Biochemist: A tryptophan stands out on the target helix this binder lies against. The target is a DUF6668 family protein from Actinomycetes, possibly just one domain: MVETSELATLWCLGTHGGSGETRIASQNDDWRGANHSWPVSVSGTVKVLLLARSHMSGLRAAQRAIIQWASGLVPNVEVIGLAIVADAPGRLPRALRDTAQVVGGGVPRIWHLPWIESWRLEESSNSADQPRELRKFLKEISSLIDPYVETLPKKGNDDD

The starting design is a 64-residue minibinder: MSLKETFVERLRELLPRAFEEMLKKNGGKPIDVENEEVLEPLLEVWRKAYKEFKREERREKRRQ

Folding the sequences together gives this model.
């Protein structure tokens, strides 16, 4: 765990390398990537979104993170849910679907995000090219963490 | 309240108690929770609770 004084409305925590942490955190100026470590704020409770790819080792990493949090080992953190990012096109095999269901049972909410080819290619993308499922997910997250903020003008970003 | 929400709440009651028991058995020494072998008792608590949750879920479907 790493102490932070950085302010964010959401911390995105990739439970393993390659889980999409940076890509998800970049979708909102007020979100931060946790760099695979639990953020420990000196100033209060932080909200965390867990991320994992849809393969067995990714789901196990997600379960390990959930156990740490649910067992009381991560103070002042509220996990809002787990986003599982598809690691391949097509449907998940039954073993992975069953495991994802078990692991997702340990968080308040679970999202299944599709395969995003542009992220694998490291291409810049604008919001108009995003899959519909990703746009819906991002809107749901914003509503969960800041319901009133969605109806207000967004503060300008003074930094590049 | 959904059955899933009830299961999450149950885990958050059960897992801290199981972890406290592990700490007592370890003489109060720190436990490396990133070690899978150390997490096994917590995984067993999760597995048992999930089985009970799924049995309750099946029971509710049959009543409908």
């Amino acid at each position: 765990m790493v102490e932070t004084s950085e302010l964010a409305t959401l911390w995105c925590l990739g439970t393993h390398g390659g889980s999409g942490e940076t890509r998800i955190a970049s979708q909102n100026d007020d979100w931060r990537g946790a760099n695979h470590s639990w953020p420990v704020s000196v100033s209060g409770t932080v909200k965390v979104l867990l991320l994992a790819r849809s393969h067995m080792s990714g789901l196990r990493a997600a379960q390990r993170a959930i156990i740490q949090w649910a067992s009381g080992l991560v103070p002042n953190v509220e996990v809002i849910g787990l986003a599982i990012v598809a690691d391949a096109p097509g449907r998940l095999p039954r073993a992975l679907r069953d495991t994802a269901q078990v692991v997702g049972g340990g968080v308040p909410r679970i999202w299944h995000l599709p395969w995003i080819e542009s992220w694998r290619l490291e291409e810049s993308s604008n919001s108009a090219d995003q899959p519909r499922e990703l746009r819906k997910f991002l809107k749901e997250i914003s509503s969960l963490i800041d319901p009133y903020v969605e109806t207000l003008p967004k503060k300008g970003n003074d930094d590049d | 309240m959904s059955l899933k929400e009830t299961f999450v709440e149950r885990l958050r009651e059960l897992l801290p108690r199981a972890f406290e028991e592990m700490l007592k058995k370890n003489g109060g020494k720190p436990i490396d929770v990133e070690n899978e072998e150390v997490l096994e008792p917590l995984l067993e608590v999760w597995r048992k609770a999930y089985k009970e949750f799924k049995r309750e879920e099946r029971r509710e479907k049959r009543r409908q």

Structural biologist: That tryptophan, W69, touches R12 in the binder's first helix, while the second helix rests W46 against target residues including I66, I67 and V102. Residues we number 60 or above are the target's, and the rest are the binder's. Every structure and binding change here is a computed prediction, not an observation. Each design is compared with the template, the best so far.

Biochemist: What do F19->L, L39->K, L43->I and Y50->M do to affinity?

Structural biologist: They lower it sharply in the prediction. The original side chains touch L73, R64, Q63/I67 and V102, respectively, but the variant has no reliable placement. Lysine near R64 might be repelled, though no mutation can be singled out.

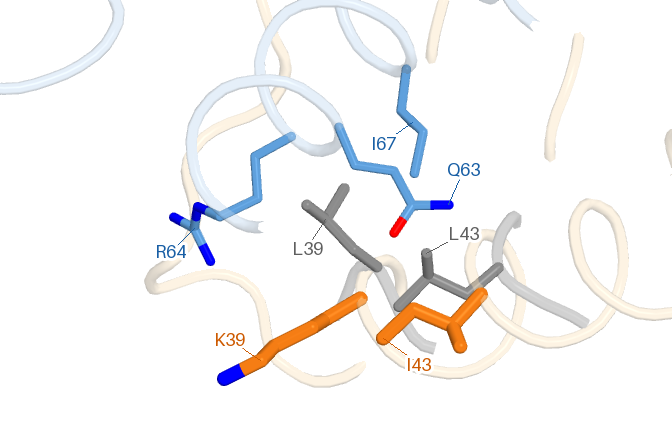
Binder mutations L43->I and L39->K near Q63, R64 and I67, with old side chains gray, new ones orange and target residues blue. In every panel, a dashed line is a polar contact in that particular model; the discussion ignores those that don't recur across predictions.

Biochemist: What's the verdict on L15->D, F19->L, E36->I and L43->M?

Structural biologist: Very unfavourable, with much weaker predicted binding and no trustworthy pose. Aspartate puts a charge where L15 meets A70 and S71, and isoleucine cannot form E36's salt bridge with R64. Either might contribute.

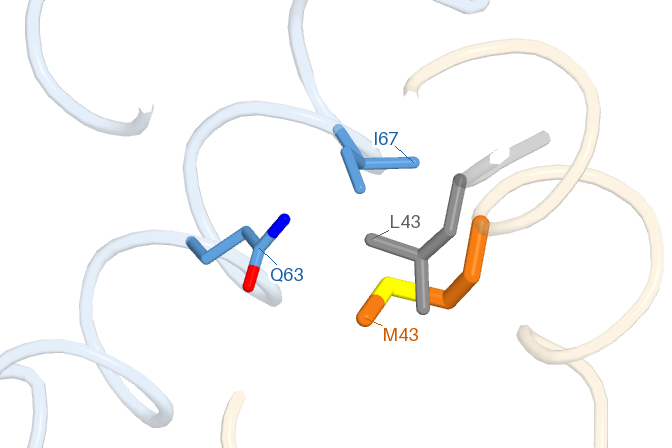
L43->M beside target Q63 and I67.

Biochemist: How does the design with V8->I, R12->I, P16->L and V33->Q compare?

Structural biologist: Its predicted affinity falls far short. These positions originally meet G106/V107, W69, S71 and L73. The new arrangement is too uncertain to show which change matters.

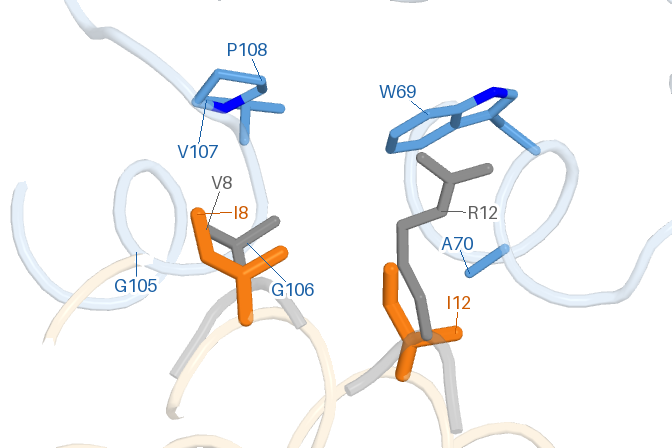
V8->I and R12->I near target W69, G106 and V107.

Biochemist: After P30->E, does it bind more or less avidly?

Structural biologist: Apparently neither, by the prediction. Neither residue at this loop position contacts the target steadily, which probably explains the tolerance. The template stays.

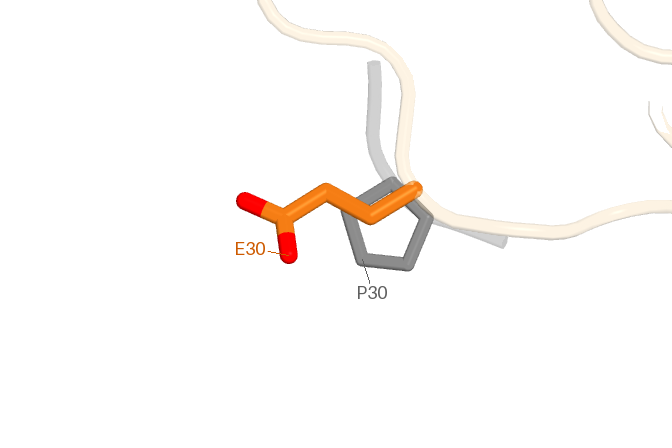
P30->E, with no target residue close enough to draw.

Biochemist: How does L42->W affect the favourability of binding?

Structural biologist: It goes down in the model. Tryptophan keeps leucine's contact with I67 and adds a hydrogen bond to S71. The contacts don't explain the loss, although the larger ring may fit awkwardly between the helices.

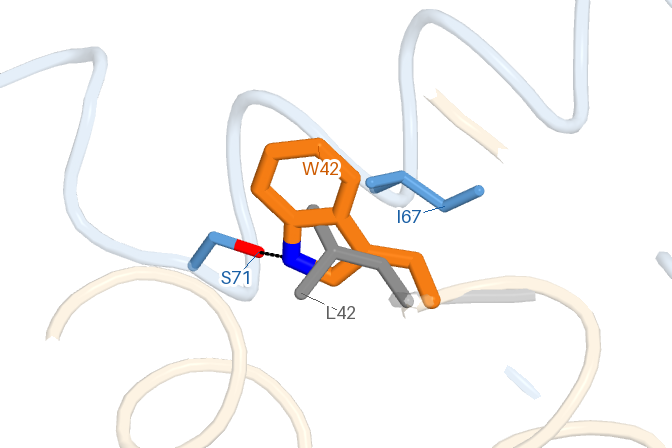
L42->W beside target I67 and S71.

Biochemist: Predict the consequence of V33->T for target engagement.

Structural biologist: Probably much stronger engagement, making this the new template. Both side chains rest against L73 from the binder's loop, and elsewhere V8 gains contact with W69. Threonine keeps valine's branched shape but adds a hydroxyl, which may suit a partly exposed site. The contacts alone hardly explain so large a gain.

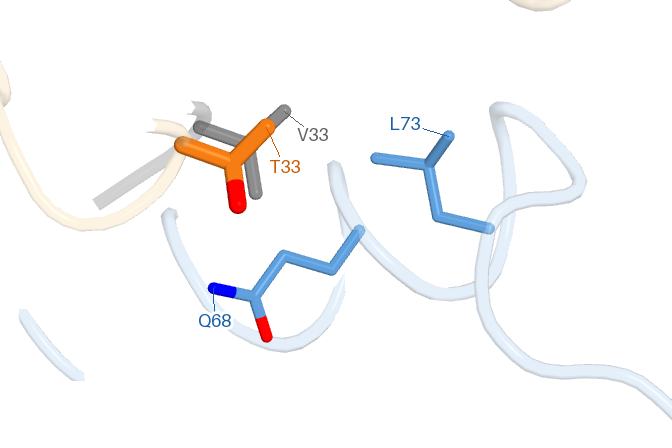
V33->T near target Q68 and L73.

Biochemist: What does K4->H do to affinity?

Structural biologist: It lowers the predicted affinity. Lysine has no steady contact, whereas histidine, early in the first helix, touches G105 and hydrogen-bonds to the backbone of V107 and P108. However, V8 loses W69, so the new bonds may come at the expense of packing in this template.

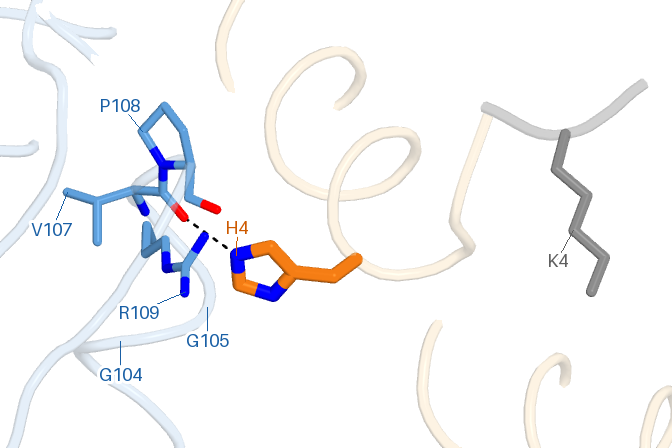
K4->H near target G105, V107 and P108.

Biochemist: And the verdict on S2->T, V8->A, F19->Y and E44->K?

Structural biologist: Favourable: predicted binding improves, and all four enter the template. Alanine gives up W69 and P108, keeps G106 and V107, and forms a backbone-to-backbone hydrogen bond with G105, perhaps because a smaller side chain allows a closer approach. Tyrosine keeps L73 and adds S71. Elsewhere, T33 gains Q68 and W46 regains a hydrogen bond to V102's backbone. Positions 2 and 44 make no steady contact, but the credit cannot be divided.

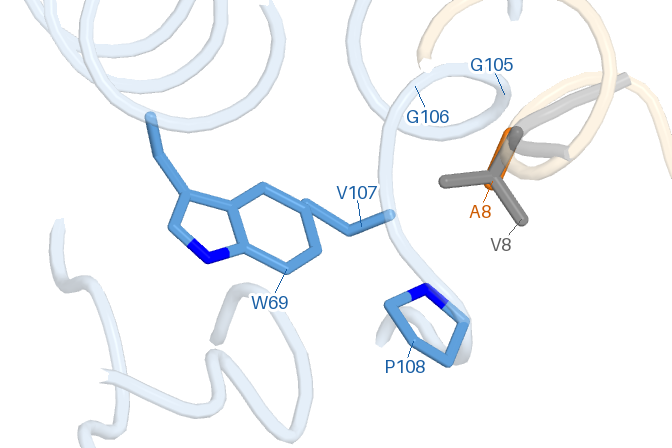
V8->A near target W69 and G105 through P108.

Biochemist: How does L11->T, Y19->D, T33->S and L43->M together compare with that template?

Structural biologist: Predicted binding is far weaker, with no dependable pose. L11 only grazes A70 and G106, but Y19 and T33 both lie against L73. Shrinking both and introducing a charge could spoil that hydrophobic contact.

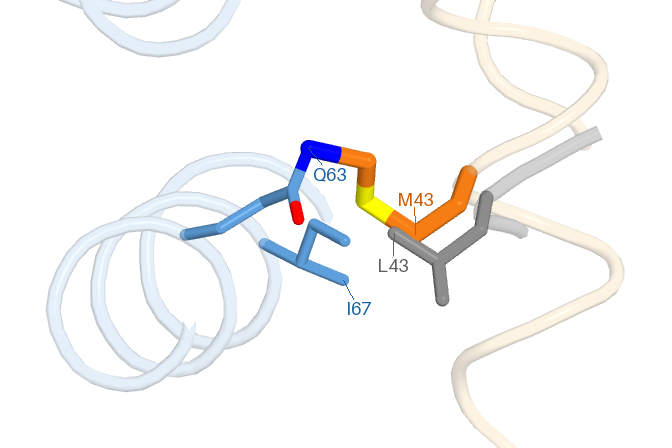
L43->M next to target Q63 and I67.

Biochemist: With F7->Y, P16->H, K25->R and E34->N, is binding more or less avid?

Structural biologist: Less avid, the model suggests. Position 7 keeps G105, position 25 stays out of contact, and H16 adds a hydrogen bond to S71's backbone. But N34 loses glutamate's hydrogen bond to Q68, and A8 loses its hold on G105 through V107. Those losses may outweigh the gain.

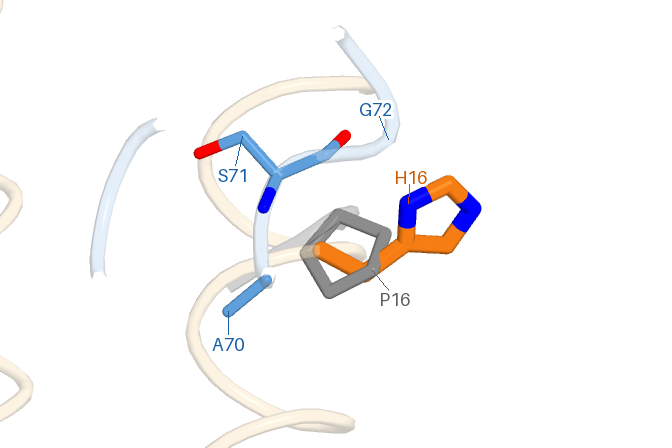
P16->H beside target A70, S71 and G72.

Biochemist: How is favourability affected by A8->H, R12->E, L15->Y and L43->M?

Structural biologist: It drops steeply in the prediction. Positions 8, 12 and 15 lose all steady contact, including those with V107, W69 and A70, and M43 keeps Q63 but loses I67. P16 also leaves S71, and T33 loses its backbone bond to Q68. Added bulk and a reversed charge plausibly dislodge the first helix.

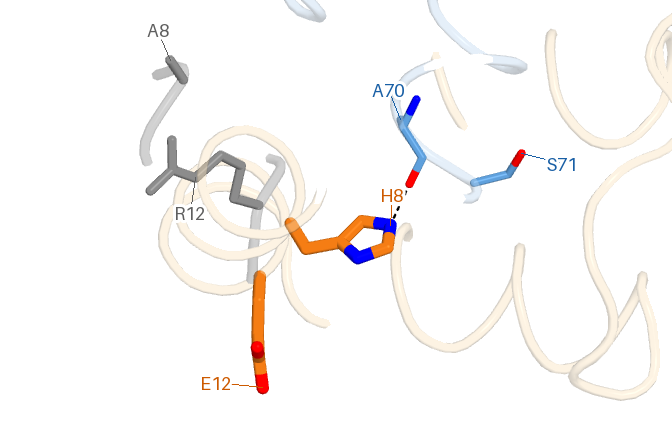
A8->H and R12->E, with target A70 and S71.

Biochemist: What do you predict for R12->H, Y19->F, E36->D and L42->D?

Structural biologist: Probably far weaker engagement, and the binder cannot be placed with confidence. In the template, R12 touches W69 and A70, Y19 touches S71 and L73, and E36 forms salt bridges with R60 and R64. Shortening that acid could hurt, as could putting a charge where L42 meets the hydrophobic I67.

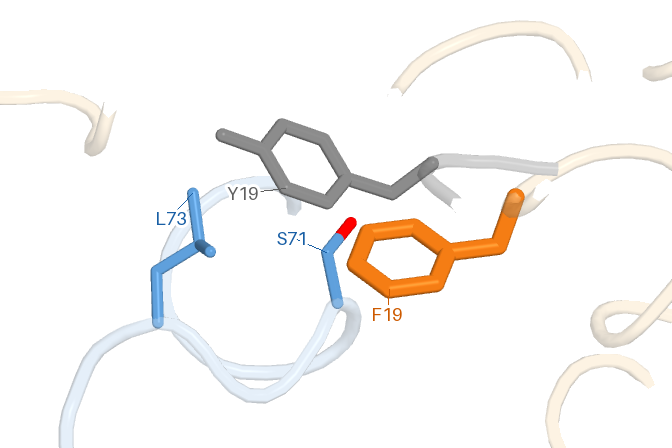
Y19->F beside target S71 and L73.

Biochemist: What does F7->Q do to affinity?

Structural biologist: Nothing meaningful; predicted affinity holds steady, so the template stays. Glutamine touches G105 as phenylalanine does, though L15 loses I67. An aromatic ring seems dispensable here.

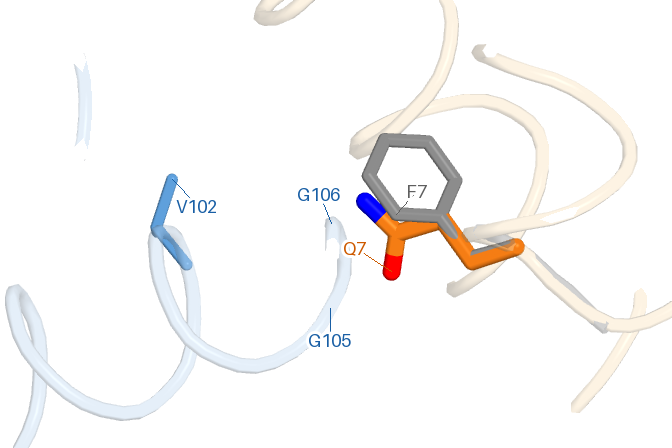
F7->Q near target V102, G105 and G106.

Biochemist: What's the verdict on A8->P, E34->D, Y50->K and K54->D?

Structural biologist: Neutral, with predicted binding about unchanged, and none is kept. Proline retains G106 and V107 but, lacking an amide hydrogen, loses the G105 bond. D34 still bonds to Q68 and adds a backbone hydrogen bond to R64. Positions 50 and 54 let go of V102 and a faint Q101 contact, while W46 loses V102 and Y19 loses S71. Gains and losses may cancel, but the contacts don't show how.

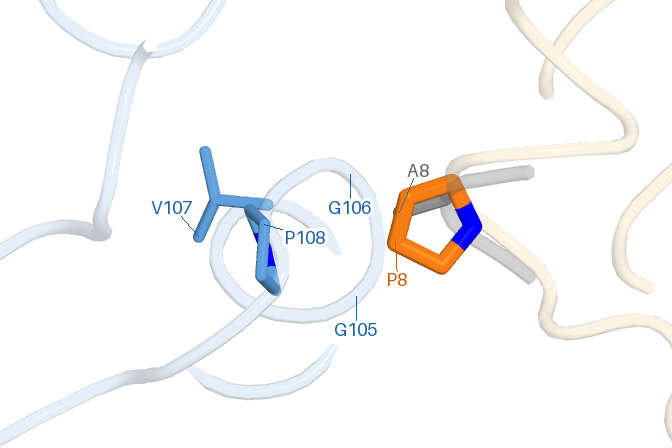
A8->P beside target G105 through P108.

Biochemist: How does the design with K4->H, R12->K, P16->F and Y50->F compare?

Structural biologist: It outperforms the template in predicted affinity and replaces it. H4 hydrogen-bonds to the backbone of G104 and V107 and touches P108, while K12 preserves the W69 and A70 contacts. F16 extends from S71 to G72, and F50 from V102 to Q101. T33 gains I67, though L15 loses it and A8 loses G105 and G106. Broader ring contacts may help. Since K4->H alone is unfavourable in an earlier template, it either depends on context or is outweighed here.

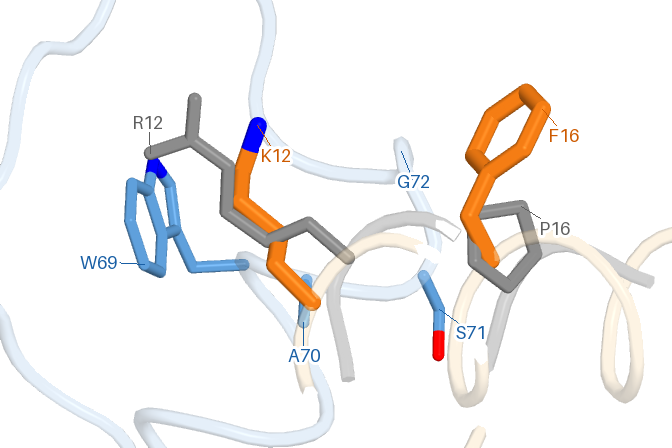
P16->F and R12->K along target W69 through G72.

Biochemist: After E5->S, L15->Y, F16->V and W46->M, does it bind more or less avidly?

Structural biologist: Far less avidly, the prediction says, with no credible pose. Serine cannot make E5's salt bridge with R109, tyrosine adds bulk at A70, and valine offers less surface to S71 and G72. Methionine has neither W46's broad ring nor its NH for bonding to V102. Any of these could contribute.

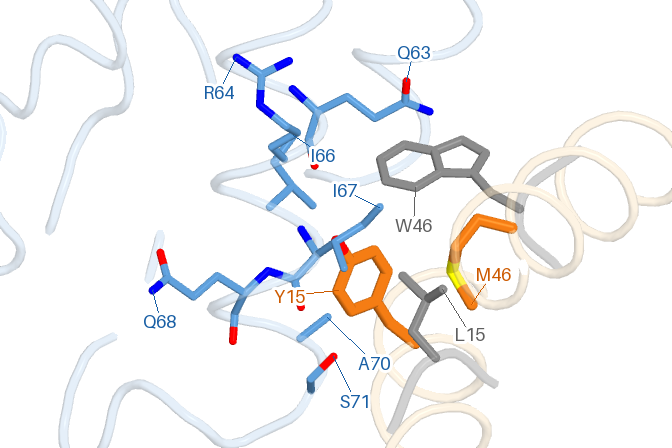
L15->Y and W46->M near target Q63, I66, I67, A70 and S71.

Biochemist: Which design is best overall?

Structural biologist: The one carrying S2->T, K4->H, V8->A, R12->K, P16->F, F19->Y, V33->T, E44->K and Y50->F, predicted to bind far better than the start: MTLHETFAERLKELLFRAYEEMLKKNGGKPIDTENEEVLEPLLKVWRKAFKEFKREERREKRRQ

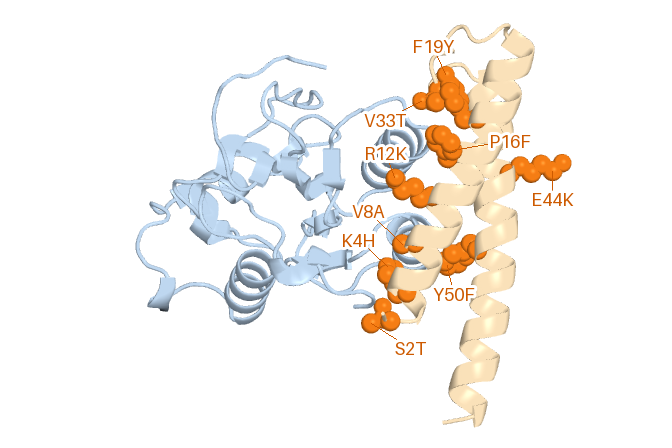
The final complex, with the target pale blue, the binder pale orange and side chains that differ from the start as orange spheres.

Biochemist: So what does this target want from a binder?

Structural biologist: The predictions favor a hydrophobic second helix, with W46 against I66, I67 and V102, leucines at 39, 42 and 43 along R64, I67 and Q63, and an aromatic at 50. In the loop they favor threonine at 33 beside L73, the clearest single gain.

On the first helix, the best design has a small residue at 8, a long basic one at 12 by W69, leucine at 15, and aromatics at 16 and 19 over S71 through L73. E5 pairs with R109, and H4 reaches the nearby backbone. Most of these choices are supported only in combination, while positions 7 and 30 appear tolerant.

The predictions argue against tryptophan at 42 and, more tentatively, against acids at 12, 15, 19 or 42, bulky rings at 8 or 15, and replacing L43 or W46. They also caution against chasing extra hydrogen bonds, which can accompany weaker predicted binding.